The target is a DUF1795 domain-containing protein from Burkholderiales: MRKKLYTSLAATIVATALALPAAADAADLDTACFSIHLPDKWSASPDSIEVATNTDGLDAVVTCVRLKGSPEPKDQRDELMQQRLDNEAQYLGNYGRDHDMSVVQPPKRRKIGRFESLMFSVWQRRDGSRFMRYSFLHERAALVAEISYRPSQQAVVDRFVRDSLDRVRWKPHANWDAAY

The starting design is a 65-residue minibinder: MRKLFLSIFIEAEDLEKELEEARELGLRKGKSIVKALKLKNAEITVEATEVNGQIFIAVEIESDN

Backbone model:
């Protein structure tokens, strides 16, 4: 009896949940294409490697999308990436208009490293709730993330972007063979 | 009540074929999210649209919890 309970408690510091994280000293959200570090109060969903939950009631969907087609020629990569991001911004603008959403942060390209870029935007629904959309394109894969939240939770979302999404660790190409 | 939105993009070489494949991908992602978050009475809406040769997949999920 105590051995069984001790084993559960020894593997879990938290008394509120008996579901054990994969590693007690590190929590990652580990997909086919990348991994991200989950900060304090965030944990991976036990039923999906693409969902993380926060003790304050936030959920983050962070998904890997494999892009079809040939890699961009190296000397055209920045221009082609900008065209993709312009198309994404156009799509999001059309979607927001069609769904009566207002923009809080218009889609904005951010550059991390010389050959990579990301798109970040924040939208507000009629009921006052927000969602943040984040995309990071790396070679033939994309990290796409969405968090729905209340404006009072903006600081929590901003920290997740800074400390987790911006610090994504991409896997070698062989791991990107997952079905599209 | 919870509302989630996820949009995914793909670059398409064959738009006619890939629009249907895109819708199927969005549905799989939506179902995975519903399972992971244990959503109750979830309705998944998937729409695939094209912008300048790229396909965008909107996945909207609405649930009781």
């Amino acid at each position: 009896m105590r051995k069984k309970l001790y084993t559960s408690l020894a593997a879990t510091i938290v008394a509120t949940a008996l579901a054990l994280p994969a590693a007690a000293d590190a929590a990652d959200l580990d997909t086919a294409c990348f991994s991200i570090h989950l900060p304090d109060k965030w944990s991976a969903s036990p039923d999906s490697i693409e969902v993380a939950t926060n003790t304050d009631g936030l959920d983050a969907v962070v998904t890997c999308v494999r892009l079809k087609g040939s890699p961009e020629p190296k000397d055209q990569r920045d221009e082609l990436m900008q065209q993709r991001l312009d198309n994404e911004a156009q799509y999001l603008g059309n979607y927001g208009r069609d769904h009566d959403m207002s923009v809080v942060q218009p889609p904005k390209r951010r550059k991390i490293g010389r050959f990579e870029s990301l798109m970040f935007s924040v939208w507000q629904r009629r009921d006052g709730s927000r969602f943040m959309r984040y995309s990071f394109l790396h070679e033939r894969a994309a990290l796409v993330a969405e968090i729905s939240y209340r404006p009072s939770q903006q600081a929590v979302v901003d920290r997740f972007v800074r400390d987790s999404l911006d610090r994504v660790r991409w896997k070698p190409h062989a791991n990107w063979d997952a079905a599209y | 009540m919870r509302k989630l939105f996820l949009s995914i993009f793909i670059e398409a070489e064959d738009l006619e074929k890939e629009l249907e494949e895109a819708r199927e991908l969005g549905l799989r992602k939506g179902k995975s999210i519903v399972k992971a978050l244990k959503l109750k009475n979830a309705e998944i809406t998937v729409e695939a649209t094209e912008v300048n040769g790229q396909i965008f997949i909107a996945v909207e999920i609405e649930s009781d919890n």

The site spans a sheet and a helical surface. The target's strands present V51, V61 and V65 to the binder's helix and first strand, with acidic D47, E50 and D59 nearby. The target's helical residues R84, N87, Y91 and Y95 mainly face the binder's third strand. All structures and binding outcomes here are computed predictions, not measurements. Each variant is made from the template, the best design so far.

Judged against the template, F5W is predicted to confer greatly diminished binding. F5, on the binder's first strand, rests against target Y95 and F131, and with tryptophan there is no reliable model of the complex. The larger double ring probably does not fit between these aromatic neighbours.

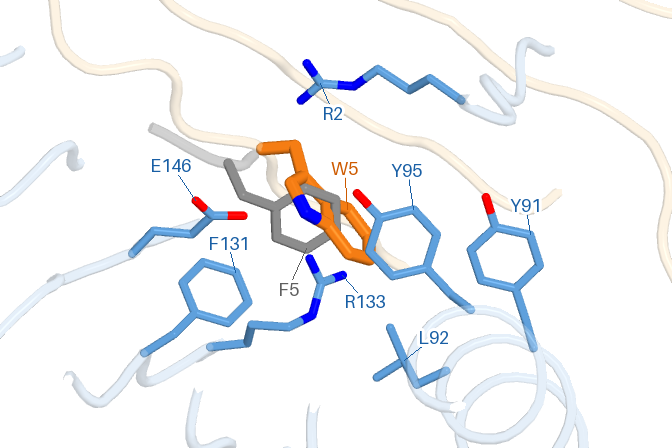
F5W, with the old side chain in gray, the new one in orange and target residues, including Y91, Y95 and F131, in blue. Here and below, any dashes link polar atoms that lie close in one sampled model; the discussion ignores those that don't recur across predictions.

In the I33K variant, predicted recognition of the target is far poorer than in the template. I33, on the binder's helix, makes a hydrophobic contact with target V61. Lysine leaves the docking uncertain, plausibly because its charge is costly to bury against a valine.

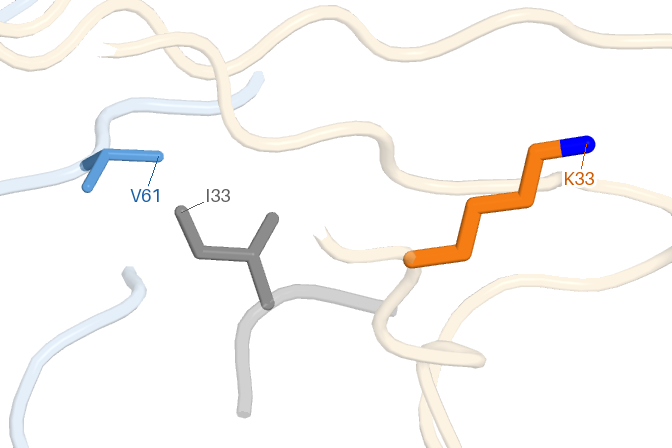
I33K beside target V61.

The A36V variant is expected to bind much worse. Binder A36, also on the helix, nestles against target S48 and V51 while its backbone hydrogen-bonds to target S45. Valine yields no dependable complex, suggesting that a branched side chain prevents this close approach.

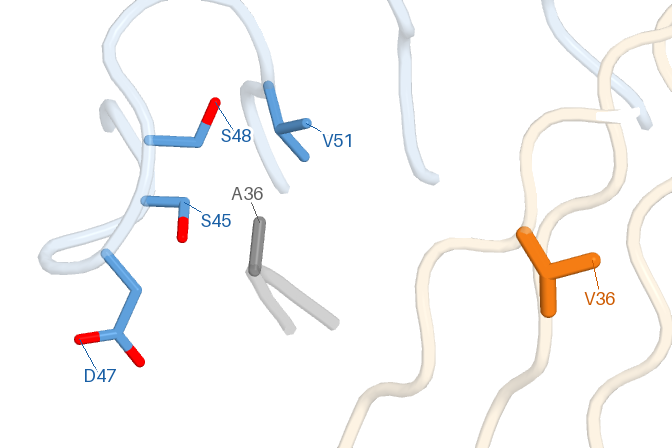
A36V among target S45, D47, S48 and V51.

When K3R, F9R and K29S are introduced together, the modelled complex is far weaker. In the template, binder K3 has a backbone hydrogen bond to target S148, and binder F9 lies against target L67, L137 and A142. Binder K29 forms a salt bridge with target E50 and a hydrogen bond with target T63. Serine is probably too short to replace it, and arginine brings charge to a nonpolar contact, but the variant cannot be placed reliably and no single substitution can be blamed.

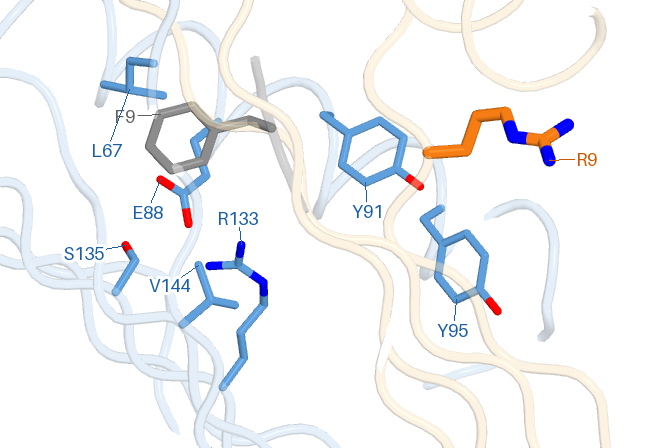
F9R with target L67, E88, R133 and V144.

A36L sharply weakens predicted binding. Alanine's snug fit against target S48 and V51 again gives way to an uncertain arrangement. Leucine branches farther from the backbone than valine, so bulk itself seems to be the difficulty.

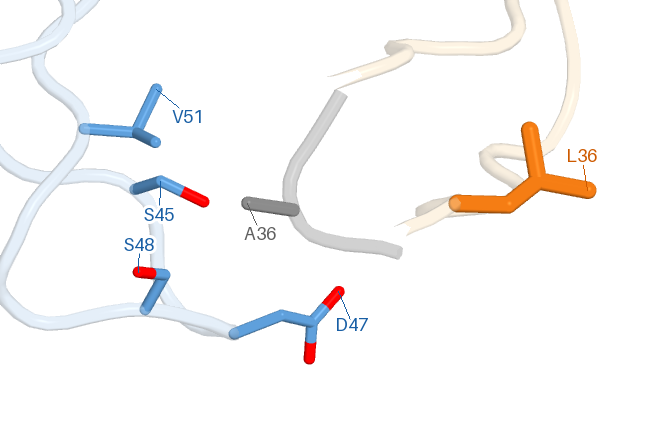
A36L among target S45, D47, S48 and V51.

Compared with the template, F9D confers improved predicted binding. This first-strand position trades hydrophobic contacts with target L67, L137 and A142 for salt bridges with target R84 and R140. The binder shifts, so that its K3 hydrogen-bonds to target Y95 and its L4 meets target V61 and E146. Meanwhile, its L6 leaves target V61 and its S7 loses hydrogen bonding to target R133. Pairing a carboxylate with the arginines appears to outweigh the losses, and F9D joins the template.

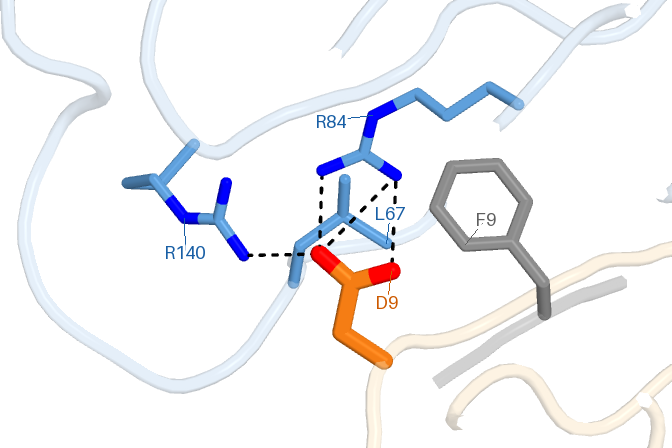
F9D with target L67, R84 and R140.

In the F56V variant, computed recognition is poorer than in the new template. F56, on the binder's third strand, spreads across target N87, E88 and Y91, whereas valine reaches only Y91. Other contacts rearrange, but apparently do not make up for the lost coverage of the target's helix.

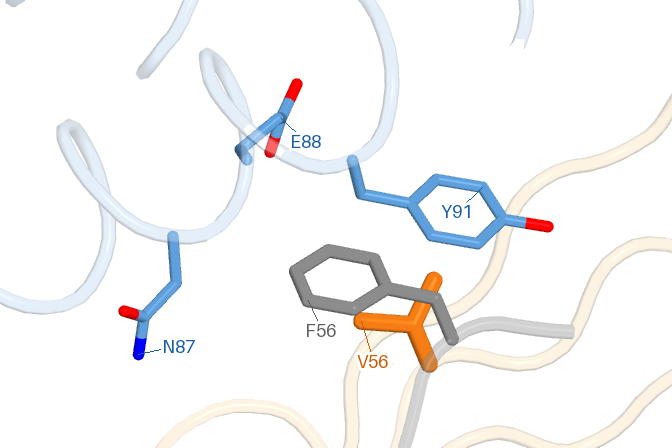
F56V facing target N87, E88 and Y91.

The K3P variant is predicted to bind about as well as the template. Binder K3 hydrogen-bonds to target Y95 and lies along Y95 and M101. Proline only grazes this area, and binder A58 also loses touch with Y95. The contacts do not explain why these losses cost so little. The template keeps lysine.

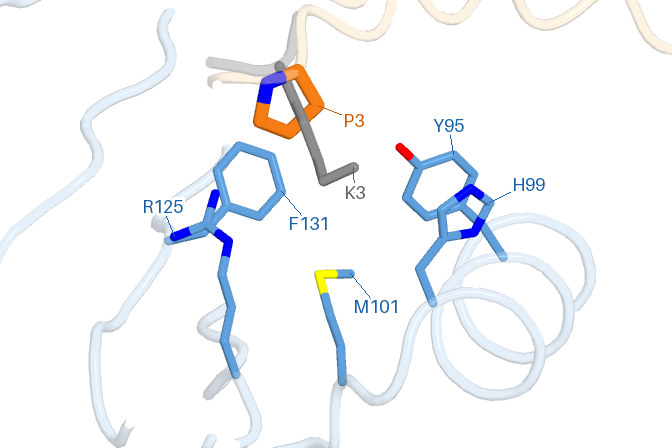
K3P near target Y95, M101, R125 and F131.

When Q54D is introduced, the predicted complex is much weaker. Q54, on the binder's third strand, leans on target R84 and N87 and hydrogen-bonds to N87. Aspartate gives no trustworthy placement despite the nearby arginine, perhaps because it is shorter and its side chain cannot donate a hydrogen bond.

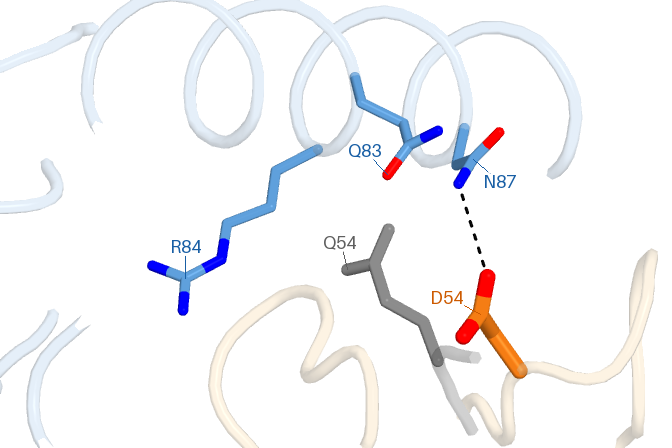
Q54D beside target Q83, R84 and N87.

Q54I weakens predicted binding. Isoleucine merely brushes target R84 and N87, the hydrogen bond to N87 disappears, and some contacts along the binder's first strand are lost too. Taken with Q54D, this suggests that the position benefits from both the reach and the neutral amide of glutamine.

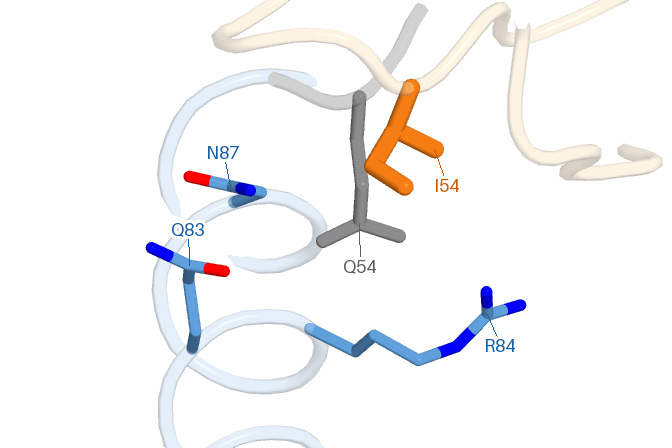
Q54I beside target Q83, R84 and N87.

Judged against the template, A36S confers greatly diminished binding in the prediction. Where alanine tucks against target S48 and V51, serine produces no convincing complex. Even an added hydroxyl seems too much, whether through crowding or through the cost of burying a polar group.

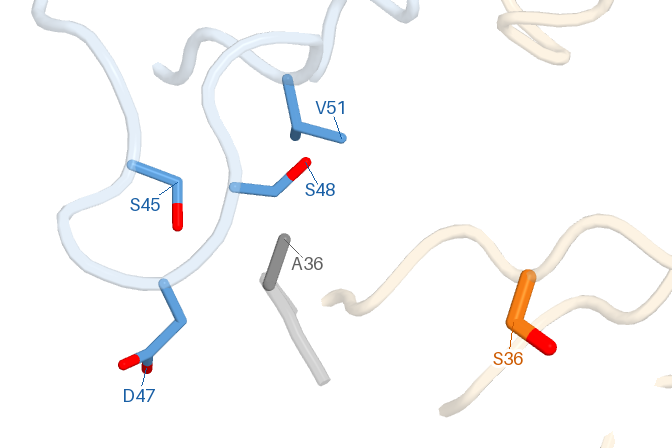
A36S among target S45, D47, S48 and V51.

In the variant combining R2K, S7L and F56K, predicted recognition roughly equals that of the template. Binder K2 preserves the salt bridge to target D59. Binder L7 replaces serine's glancing contacts with packing against target Y91, L92 and R133 and a backbone hydrogen bond to R133. Binder K56 still lies against target N87 and Y91, but not E88. The binder shifts, and gains may be cancelling losses. None of these substitutions is carried forward.

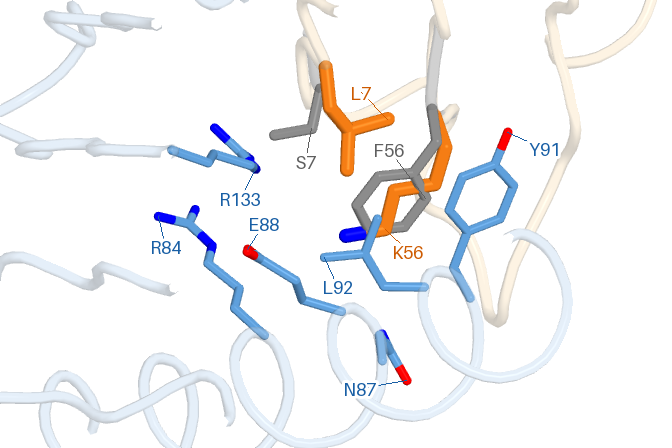
F56K and S7L with target N87, E88, Y91, L92 and R133.

The S7F variant is expected to bind about as well as the template. Binder S7 hardly reaches the target, whereas phenylalanine covers target L67, L137 and A142, the patch once occupied by binder F9. New hydrogen bonds also appear elsewhere, so the contacts alone do not account for the flat result. Added contact need not mean a better design, and S7 stays.

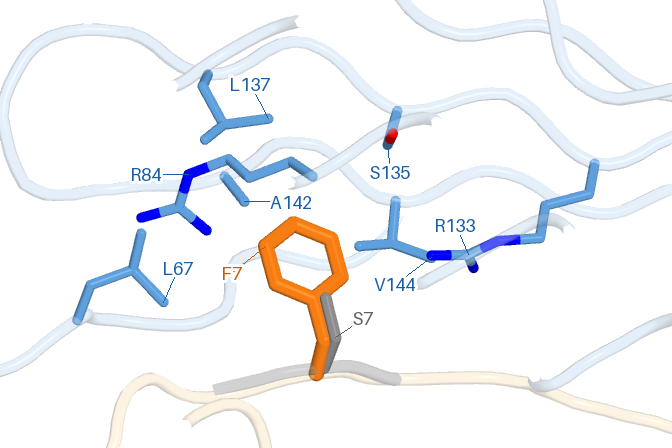
S7F near target L67, L137 and A142.

When E11D, A36S and V51M are introduced together, the computed complex is far weaker. In the template, the binder's loop residue E11 touches target K68 and G69, its A36 sits against target S48 and V51, and its own V51, on the second strand, meets target N87 and Y91. The variant has no reliable docking. A36S alone is damaging enough to explain this, so little can be inferred about the other two.

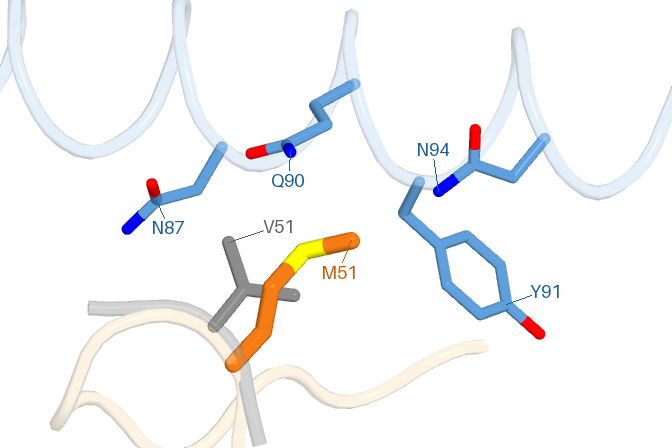
Binder V51M facing target N87, Q90, Y91 and N94.

K3F improves predicted binding. Phenylalanine gives up lysine's hydrogen bond to target Y95, but keeps the packing against Y95 and M101 and extends it to target R125. The binder's M1 gains a backbone hydrogen bond to R125 and its E60 engages target Y95 and H99, while its F5 leaves target E146. The flat ring may suit this surface, though the neighbouring gains could matter as much. K3F joins F9D in the template.

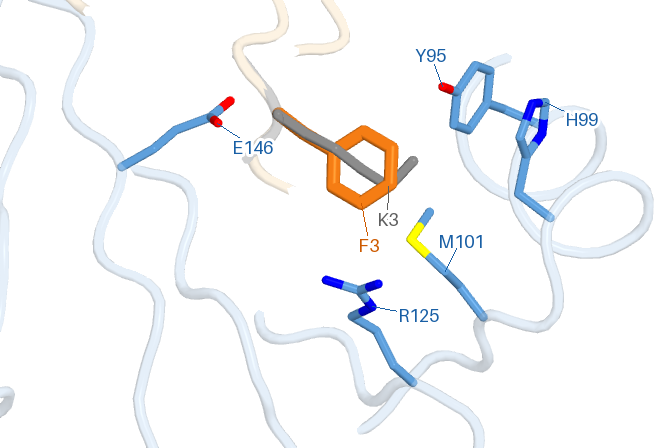
K3F near target Y95, H99, M101 and R125.

Relative to this template, V51I confers essentially no change in predicted binding. Either binder residue rests against target N87 and Y91, so the extra carbon seems to be accommodated without finding a new partner. Valine is retained.

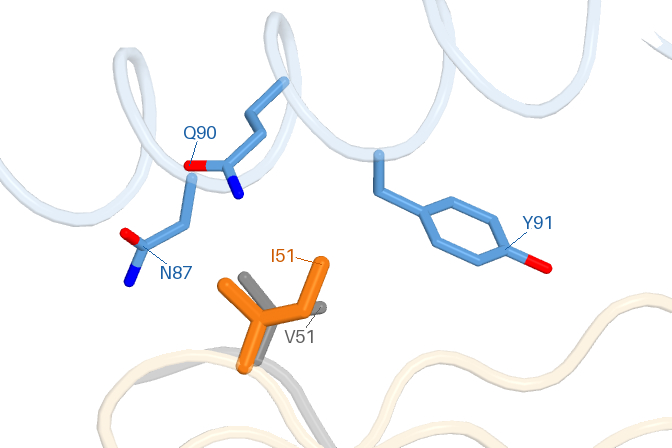
Binder V51I facing target N87, Q90 and Y91.

In the variant combining F3Q, L4M and A12G, predicted recognition is improved over the template. Binder Q3 exchanges the ring's packing for a hydrogen bond to target R125. Binder M4 keeps leucine's contact with target V61 and reaches target T63 in place of E146. Binder position 12, in a loop, has no lasting target contact before or after. The binder's M1 loses its backbone bond to R125, and its L6 leaves target V65. A polar partner for the arginine and a flexible side chain on the sheet may both help, but their effects cannot be separated from that of glycine. All three substitutions are kept.

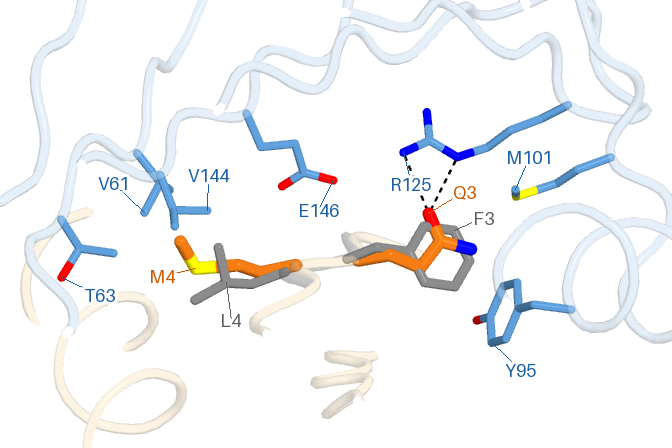
F3Q and L4M with target V61, T63, Y95, R125 and E146.

This variant is the best overall. It differs from the start by K3Q, L4M, F9D and A12G, and is predicted to bind far better: MRQMFLSIDIEGEDLEKELEEARELGLRKGKSIVKALKLKNAEITVEATEVNGQIFIAVEIESDN

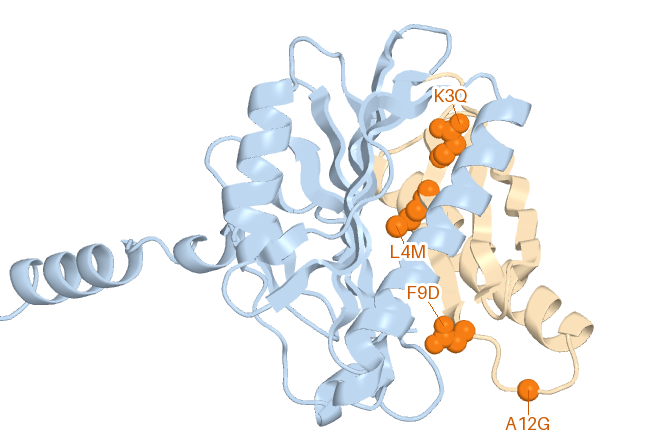
The whole final complex, with the target in pale blue, the binder in pale orange and the side chains that differ from the start as orange spheres.

Against this target, the predictions favor a closely fitted nonpolar interface bordered by matched polar groups. On the binder's first strand, they favor phenylalanine at position 5 against target Y95 and F131, and aspartate at 9 for target R84 and R140. Binder position 3 accepts varied side chains, with glutamine faring best in the company of M4 and G12. On the helix, they favor hydrophobic I33 against target V61 and small A36 against target S48 and V51. Binder K29 and K38 form salt bridges with target E50 and D47, though neither is tested alone. On the third strand, they favor the amide of Q54 for target N87 and a side chain with the reach of F56 across the target's helix.

The changes to avoid in the binder are tryptophan at 5, lysine at 33, anything larger than alanine at 36, aspartate or isoleucine at 54, and shortening 56 to valine. Extra hydrophobic bulk at binder positions 7 and 51 can be tolerated, but brings no predicted gain.